# Side-chain swaps in an antibody Fv against an ArnR1-like winged helix-turn-helix protein

Target, an ArnR1-like winged helix-turn-helix domain-containing protein: MRRSKLEMYIDILEVLSMKGPLKLTHIMYRSNVNCNVLKDQLEFLIKNNMVEERILRREKIVYAISQRGITVLKTFREIKSVFPEEESNQLPPL

Starting Fv: VH: QVHLVQSGSELKKPGASVKVSCKASGYTKTIKFIKWVRQAPGQGLEWMGWIFTAIGKGAYAQGFTGRFVFSLDTSVDTAFLEISSLKTEDTGIYYCATILYDSSSGSYHDVDIFEVWGRGTLVTVSS VL: QSVLTQPPSASGTPGQSVNISCSGSSSNIGNKYVYWYQQLPGTAPKLLIYRNKYRPSGVPDRFSGSKSDTSASLAISGLRSEDEADYYCATYLSGLFYQLFGGGTKLTVL

Co-folded model of the target and the binder:
């Protein structure tokens, strides 16, 4: 299934929001995208302050959702709740 | 209190490019996305896709993933649709629209939804 | 390529009622919210009904929406000449990533 770039960015933010900081290989595994595509997408998200690159001890690199990334994701979820696909869907609790 | 003002009509030849603008005014901070809808002459409405203002990236319907690009210039509250390599079948009216809602109502069934549409931009592609 | 089927035209006389149908399938109307749009001649579409039956502020209550099984209906009571327009049903698929429109119904008020 082809995902738009928008869908892929949202999926990455969802993974990081749910799982906390992750190294590249774990994000790649959970997002089901190849390494080169993911690196490009993370560069965009970092440049736009939605994801933070953290360098841990022994030069271990992990990626974490930022406060702006959480706000972006919350806004996206709000939009989807206003336009539910299925009748049983509800607005998120406020 | 939100208005979408679209650029004027365009007359183009096949192979050219066009860039349609959609300028927002009023309470523009409430605009979370811009959707694009095409209407060919004498035809119905056709979903092209949308752009999410928080990321500045769009999602495109099938058939609009190639020559069609949505973009934003947030410094002037303007969304753009660019069509490259124009074909005669691209002739039509291109609408931008957004959806406003009052989430403070609290109830799923009581959320007030309003749509704000631009007046449309006629793009004519003829040799 | 719409999978929502509307009659291409409908007509009525001032003061009477008309229904405009929208036929779909279990994969769209059957479990998805239906939206209706009015497009007056030479103008942009206007949202008339959202989530099957709700009206945005400013839409008169003589417009009502309903659905049953895999079909939806827009009812217009007390027809006026200014109701002469094209009417489109729609559903959202995959959230905001795709909106499916019906083919449209041209309403003539005789």

The site combined a largely hydrophobic helical surface (L6, Y9, I10, F44, V72, F76, I79, V82) with a loop running from F83 into the acidic E85, E86 and E87. VH covered most of the helical surface, and VL lay along the loop.

Binder residues are marked VH or VL, and unmarked residues belong to the target. Numbering is sequential along each chain. Structures and changes in binding were all computed, not measured in the lab. Each design was made from the incumbent, the best design up to that point.

## Design 1: VL F97R

VL F97 in CDR-L3 lay against E7 and F76. With arginine there, predicted affinity was about the same, and the starting Fv remained the incumbent. The arginine left F76, touched M1 and formed a salt bridge with E7, perhaps an even trade of nonpolar contact for charge pairing.

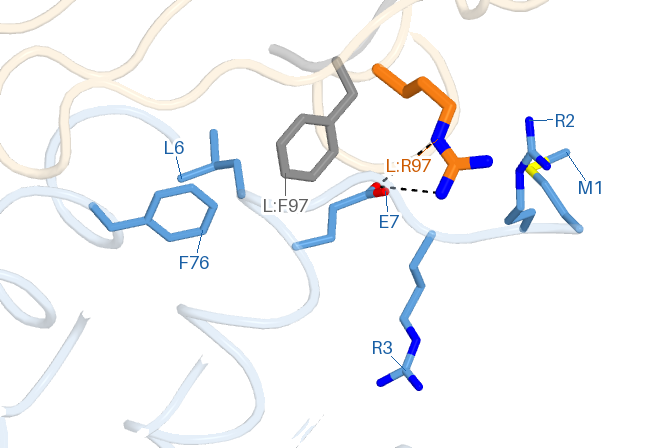
VL F97R, with the old side chain gray, the new one orange, and target residues including M1, E7 and F76 blue. Only one of the repeated predictions is pictured each time, with dashes for its possible hydrogen bonds; the text counts only contacts that most of the models share.

## Design 2: VH S107V with VL N31R, R51Q and S94K

VH S107 had no stable contact, while VL N31, VL R51 and VL S94 hydrogen-bonded to E87, V82 and E85, respectively. The swaps left predicted binding little changed and were dropped. VL Q51 kept the bond to the V82 backbone, suggesting that it needed no positive charge. Several hydrogen bonds to the acidic loop disappeared, possibly offset by a new salt bridge from VL K32 to E85.

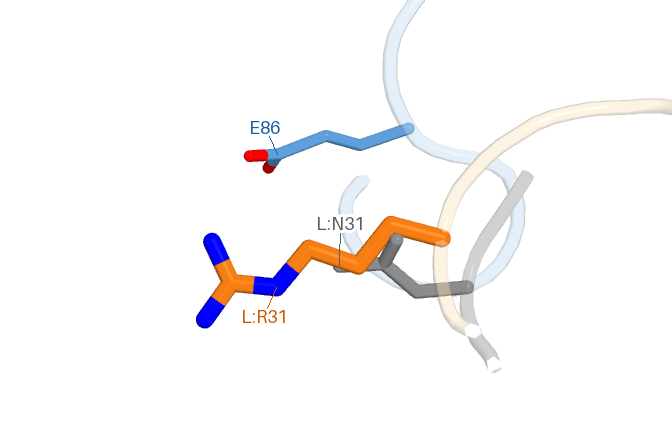
VL N31R beside target E86.

## Design 3: VH K57G

VH K57 in CDR-H2 rested on Y9 and F44. Glycine was predicted to diminish binding sharply and was not kept. The complex could not be modelled reliably. Lysine's long aliphatic stem can cover aromatic rings, so glycine may have removed that cover while also loosening the loop.

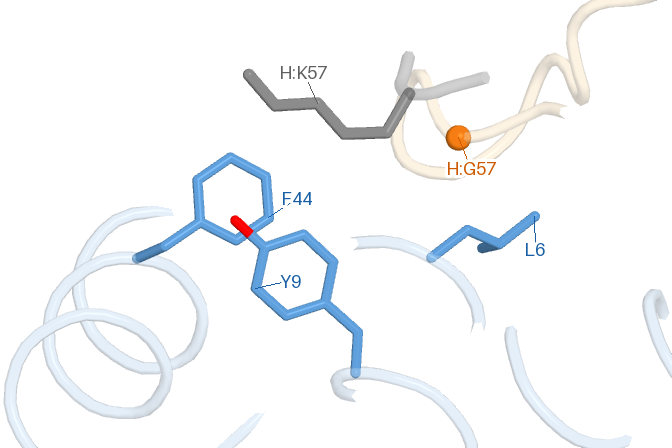
VH K57G with target L6, Y9 and F44.

## Design 4: VL S94N and L96F

In CDR-L3, the VL S94 backbone bonded to E85, and VL L96 touched I79 and F83. Predicted affinity held about level, so the incumbent stayed. VL N94 hydrogen-bonded to E7, and VL F96 kept both of leucine's partners, suggesting room for a larger hydrophobic side chain.

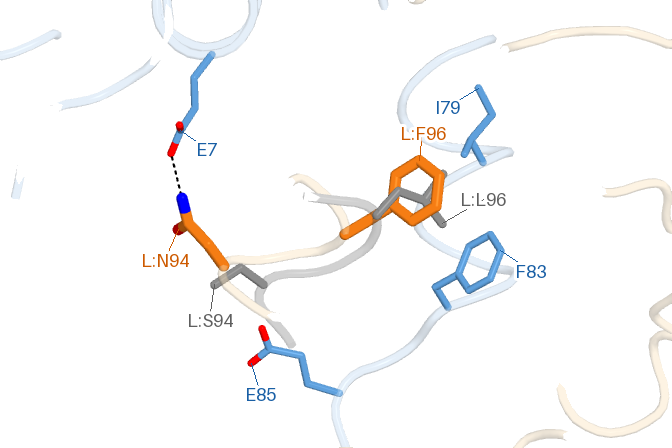
VL L96F and VL S94N with target E7, I79, F83 and E85.

## Design 5: VH I99F

VH I99 in CDR-H3 sat against F83. Predicted affinity was far lower with phenylalanine, and the swap was discarded. No dependable binding arrangement emerged. Several binder side chains already surrounded F83, so another ring probably overcrowded it.

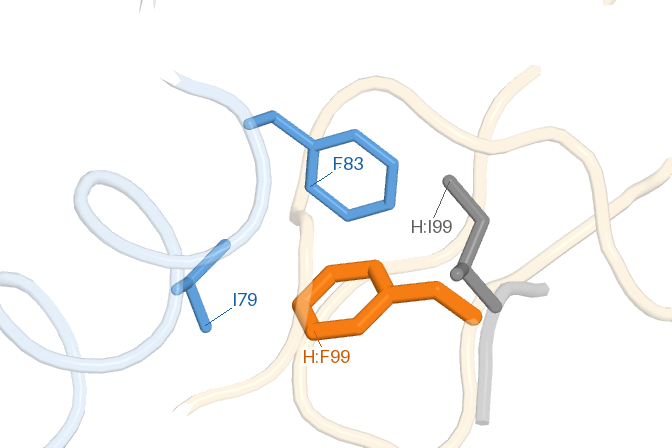
VH I99F laid onto the earlier design's pose, near target I79 and F83.

## Design 6: VH F33A and I99K with VL Y33K and R51Y

VH F33 touched I79 and F83, VH I99 touched F83, VL Y33 met P84 and E87, and VL R51 bonded to the V82 backbone. Together the swaps were predicted to diminish binding greatly, and none was retained. The Fv's placement was uncertain. Removing a ring and adding a charge beside F83 could have been costly, though no single swap could be blamed.

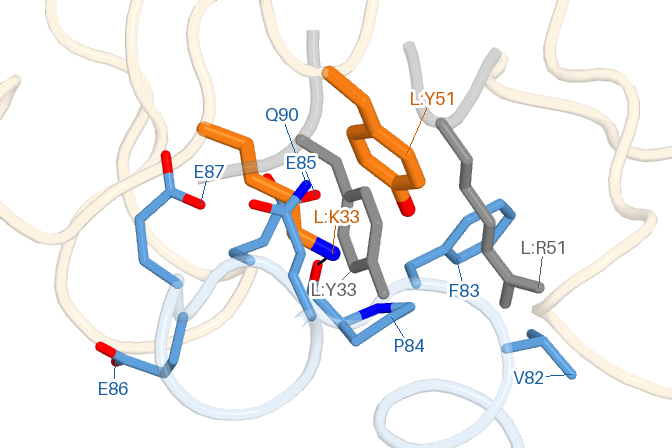
VL Y33K and VL R51Y along target V82 to E87.

## Design 7: VL Y33D, Y35M, Y92G and S94I

VL Y33 lay on P84 and E87, VL Y35 and VL Y92 contacted F83, and VL S94 bonded to E85. This set gave much lower predicted affinity, and the incumbent stood. There was no trustworthy complex to inspect. Losing three aromatic rings and placing aspartate near an acidic loop were both plausible causes.

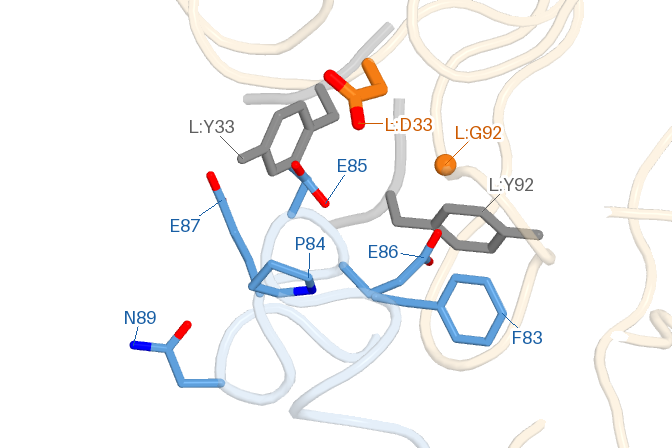
VL Y33D and VL Y92G along target F83 to E87.

## Design 8: VH I99V with VL K32R, S94N and Y98R

VH I99 contacted F83, VL K32 and VL S94 met E85, and VL Y98 had no lasting target contact. Predicted affinity fell steeply, so the swaps were dropped. Without a reliable pose, contacts could not explain the fall. Valine may have left a gap at F83, or VL R98 may have disturbed CDR-L3.

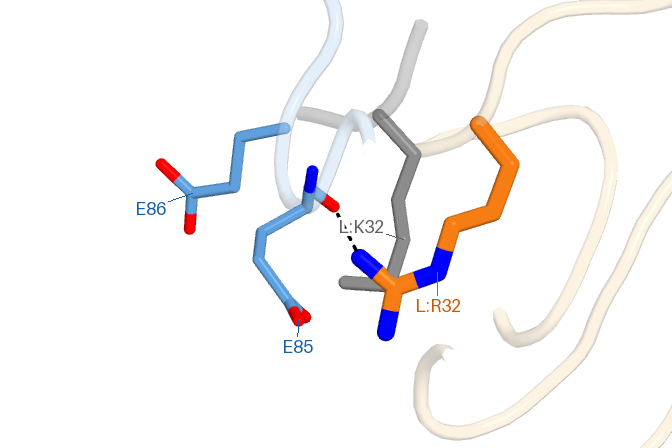
VL K32R near target E85 and E86.

## Design 9: VH A54L with VL S94N

VH A54 in CDR-H2 touched only V72, and VL S94 made a backbone hydrogen bond to E85. The pair was predicted to boost binding, and this design became the incumbent. VH L54 reached both V72 and T75 and made a backbone hydrogen bond to R68, while VH I55 gained contact with L6. VL N94 only grazed E85. Fuller coverage of the helix by leucine seemed the likelier cause, although neither swap was tested alone.

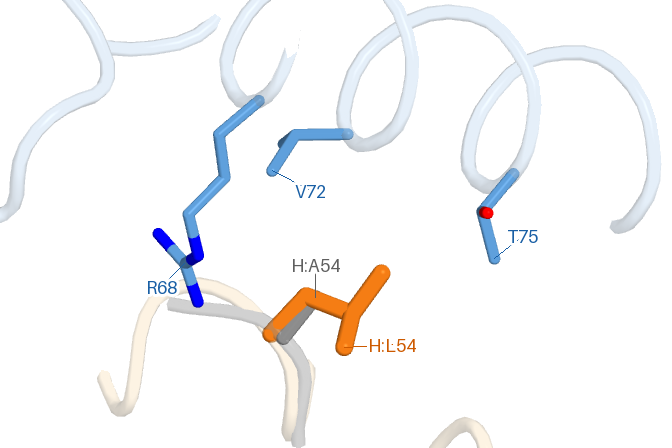
VH A54L with target R68, V72 and T75.

## Design 10: VH K57V

In the incumbent, VH K57 lay across L6, Y9 and F44. Predicted affinity was lower with valine, so lysine stayed. Valine kept those partners and added K5, but neighbouring VH I55 lost L6 and I10. As with glycine, a shorter side chain may have changed how CDR-H2 sat on this patch.

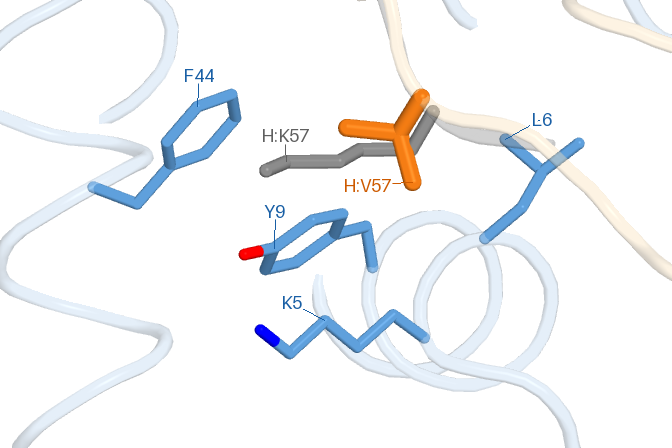
VH K57V with target K5, L6, Y9 and F44.

## Design 11: VH I113M

VH I113 in CDR-H3 rested against V82. Methionine was predicted to diminish binding severely and was not adopted. The Fv could not be placed with confidence. Both residues are hydrophobic, so isoleucine's compact, branched shape probably mattered, either against V82 or in supporting its own loop.

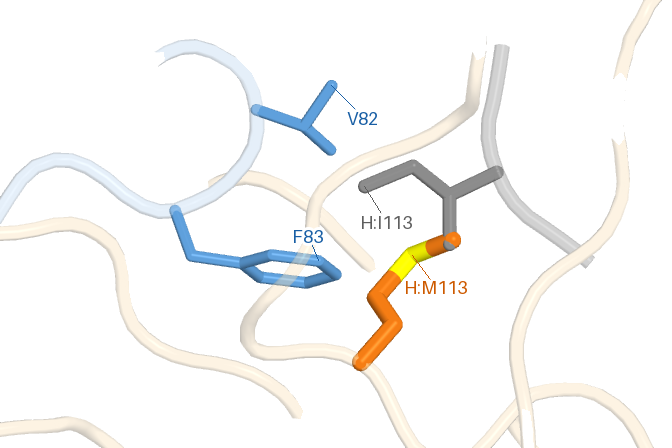
VH I113M laid onto the earlier design's pose, near target V82 and F83.

## Design 12: VH K57W and A59M

VH K57 covered L6, Y9 and F44, while VH A59 just brushed S4 and L6. Predicted affinity came out far lower, leaving the incumbent in place. Tryptophan added contact with M50, and methionine hardly met the target. However, VH W50 and VH F52 both lost F76, and VH I55 lost L6, suggesting that the added bulk displaced CDR-H2.

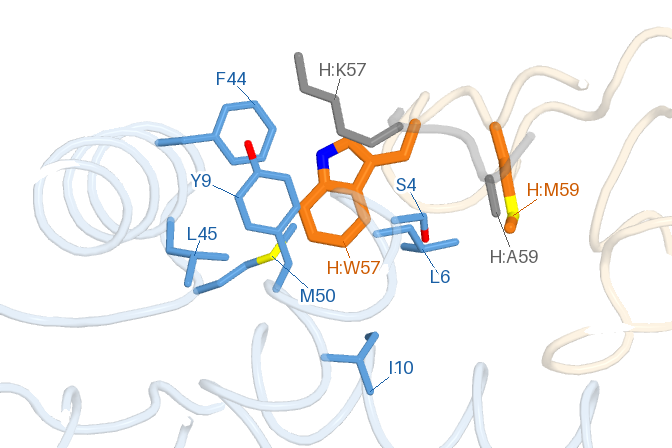
VH K57W and VH A59M with target S4, L6, Y9, F44 and M50.

## Design 13: VH S103L with VL Y35S

VH S103 made glancing contact with E78 and L94, as VL Y35 did with V82 and F83. Predicted binding was essentially unchanged, and the swaps were not carried forward. VH L103 settled against E78, while VL S35 had no stable contact. Both positions were probably peripheral, though a gain and a loss could have cancelled.

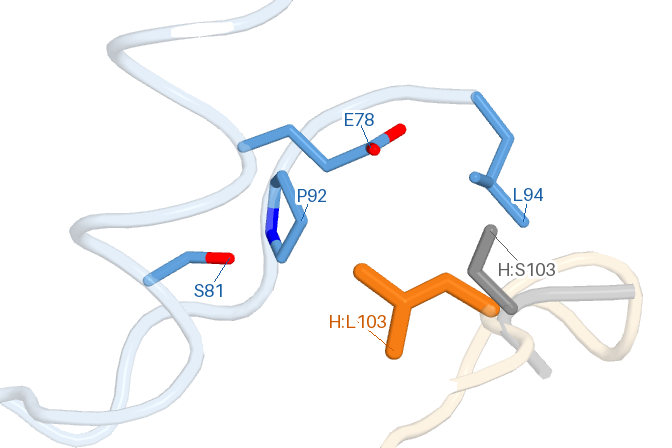
VH S103L with target E78, S81, P92 and L94.

## Design 14: VH S103T and Y108S with VL L96I and F97M

VH S103 skimmed E78 and L94, and VH Y108 touched S81 and hydrogen-bonded to the backbone of the target's tail, P92 to L94. VL L96 met I79 and F83, and VL F97 met E7 and F76. Predicted affinity was higher, and all four swaps entered the incumbent.

VL I96 and VL M97 kept their predecessors' partners, VH T103 remained marginal, and VH S108 released the tail. Holding a flexible tail may have cost more than it returned, but the contacts did not explain the gain or single out a swap.

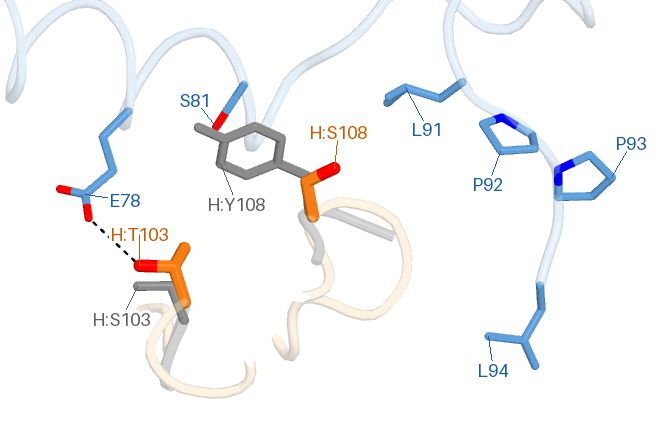
VH Y108S and VH S103T with target E78, S81 and L91 to L94.

## Design 15: VH F52Y and Y101R with VL K32N and I96Y

VH F52 nestled among L6, V72, T75, F76 and I79, and VH Y101 bonded to E78 while touching I79 and V82. VL K32 formed a salt bridge with E85, and VL I96 met I79 and F83. The combination was predicted to diminish binding heavily and was set aside. No credible pose resulted. A buried hydroxyl, crowding at F83 or lost polar contacts could each have contributed.

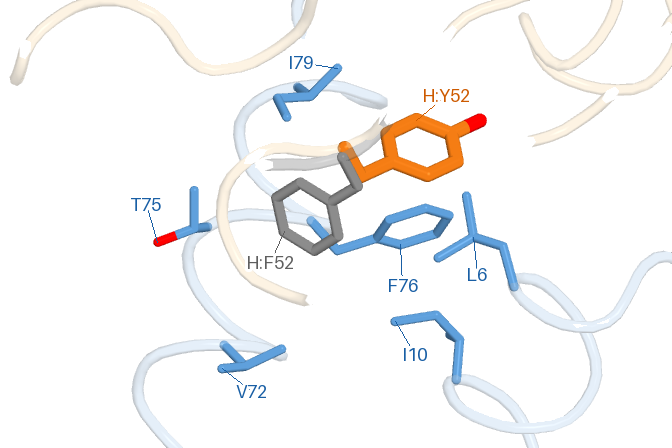
VH F52Y laid onto the earlier design's pose, among target L6, I10, V72, T75, F76 and I79.

## Design 16: VH F33I

VH F33 in CDR-H1 contacted I79 and F83. Isoleucine gave higher predicted affinity and joined the incumbent. It touched only I79, and contacts along the acidic loop shifted: the VL N31 backbone bond moved from E86 to E87, and VL K32 traded its E85 salt bridge for a bond to that residue's backbone. The smaller side chain may have eased crowding around F83 and let the loop resettle.

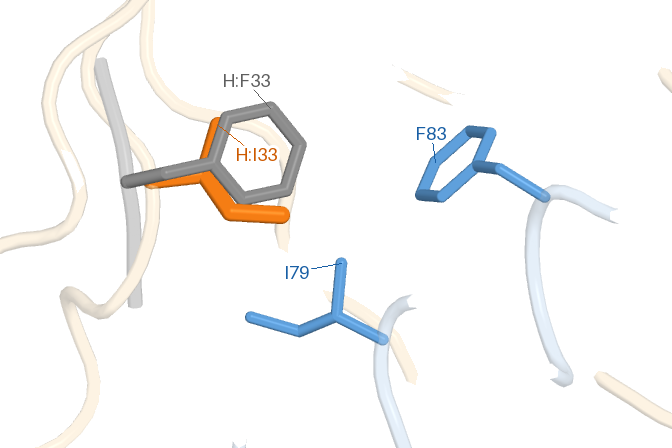
VH F33I with target I79 and F83.

## Design 17: VH F52L and T103A

VH F52 spanned L6, V72, T75, F76 and I79, whereas VH T103 scarcely reached E78 and V82. Predicted affinity was much lower, and neither swap was kept. Leucine only grazed T75, F76 and I79, alanine had no stable contact, and nearby CDR-H2 residues lost packing. An underfilled hydrophobic patch at VH 52 was the likelier explanation, though that swap was not isolated.

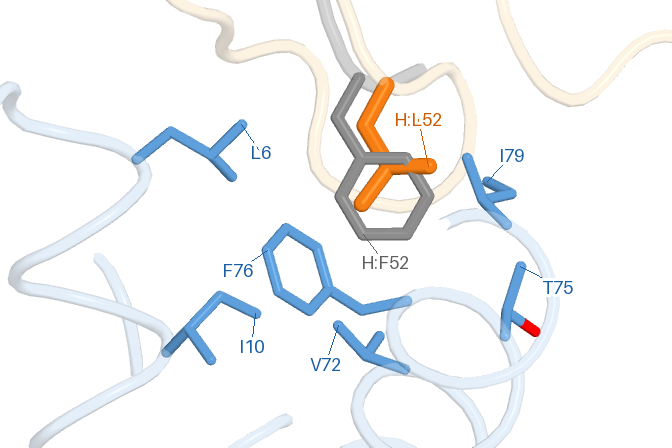
VH F52L with target L6, I10, V72, T75, F76 and I79.

## Design 18: VH Y101L with VL I96Q

VH Y101 hydrogen-bonded to E78 and lay on I79 and V82, while VL I96 touched I79 and F83. The swaps were predicted to diminish binding strongly, and the incumbent held. VH L101 retained only V82, VL Q96 shifted to K80 and F83 with a bond to the F83 backbone, and VH K32 lost its salt bridge to E78. The lost contacts at E78 and I79 probably outweighed the new ones.

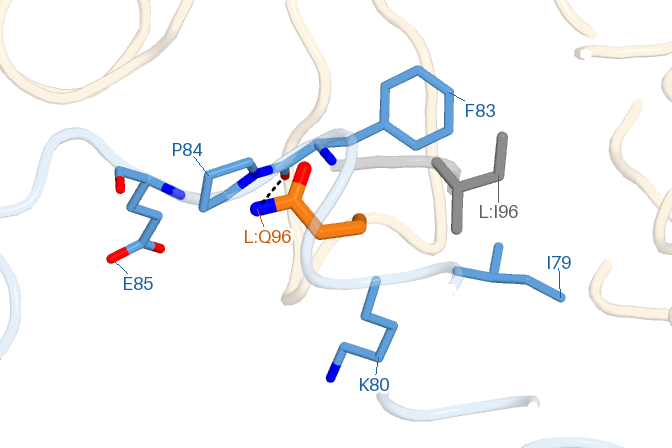
VL I96Q with target I79, K80 and F83.

## The final design

Design 16 was the best overall, with far higher predicted affinity than the starting Fv and a confidently modelled interface. It carried F33I, A54L, S103T and Y108S in VH, and S94N, L96I and F97M in VL.

Final Fv: VH: QVHLVQSGSELKKPGASVKVSCKASGYTKTIKIIKWVRQAPGQGLEWMGWIFTLIGKGAYAQGFTGRFVFSLDTSVDTAFLEISSLKTEDTGIYYCATILYDTSSGSSHDVDIFEVWGRGTLVTVSS VL: QSVLTQPPSASGTPGQSVNISCSGSSSNIGNKYVYWYQQLPGTAPKLLIYRNKYRPSGVPDRFSGSKSDTSASLAISGLRSEDEADYYCATYLNGIMYQLFGGGTKLTVL

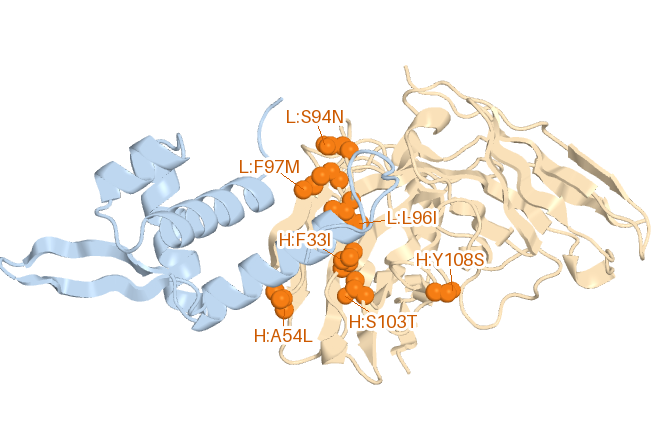
The final complex, with the target pale blue, the binder pale orange and side chains that differ from the start as orange spheres.

## What this target wants from a binder

On the helical surface, the predictions favored close hydrophobic packing by CDR-H2: aromatic VH W50 and VH F52, flanked by aliphatic VH L54 and VH I55. The long, slender VH K57 suited Y9 and F44 better than glycine, valine or a tryptophan paired with VH A59M.

Around I79, V82 and F83, shape appeared to matter more than bulk. The favored design had isoleucine at VH 33, VH 99, VH 113 and VL 96, with VL Y92 against F83. Polar partners lined the acidic edge: VH Y101 and VH K32 at E78, and VL N31, VL K32, VL N52 and VL K67 along E85 to E87, beside the ring of VL Y33. VH 103, VL 94 and VL 97 accepted varied side chains, and the VH Y108 contact with the tail was dispensable.

The predictions argued against a ring at VH 99, methionine at VH 113 and shortening VH K57. Every design that replaced VH F52, VH Y101 or VL Y33 also had far lower predicted affinity, although each carried other swaps as well.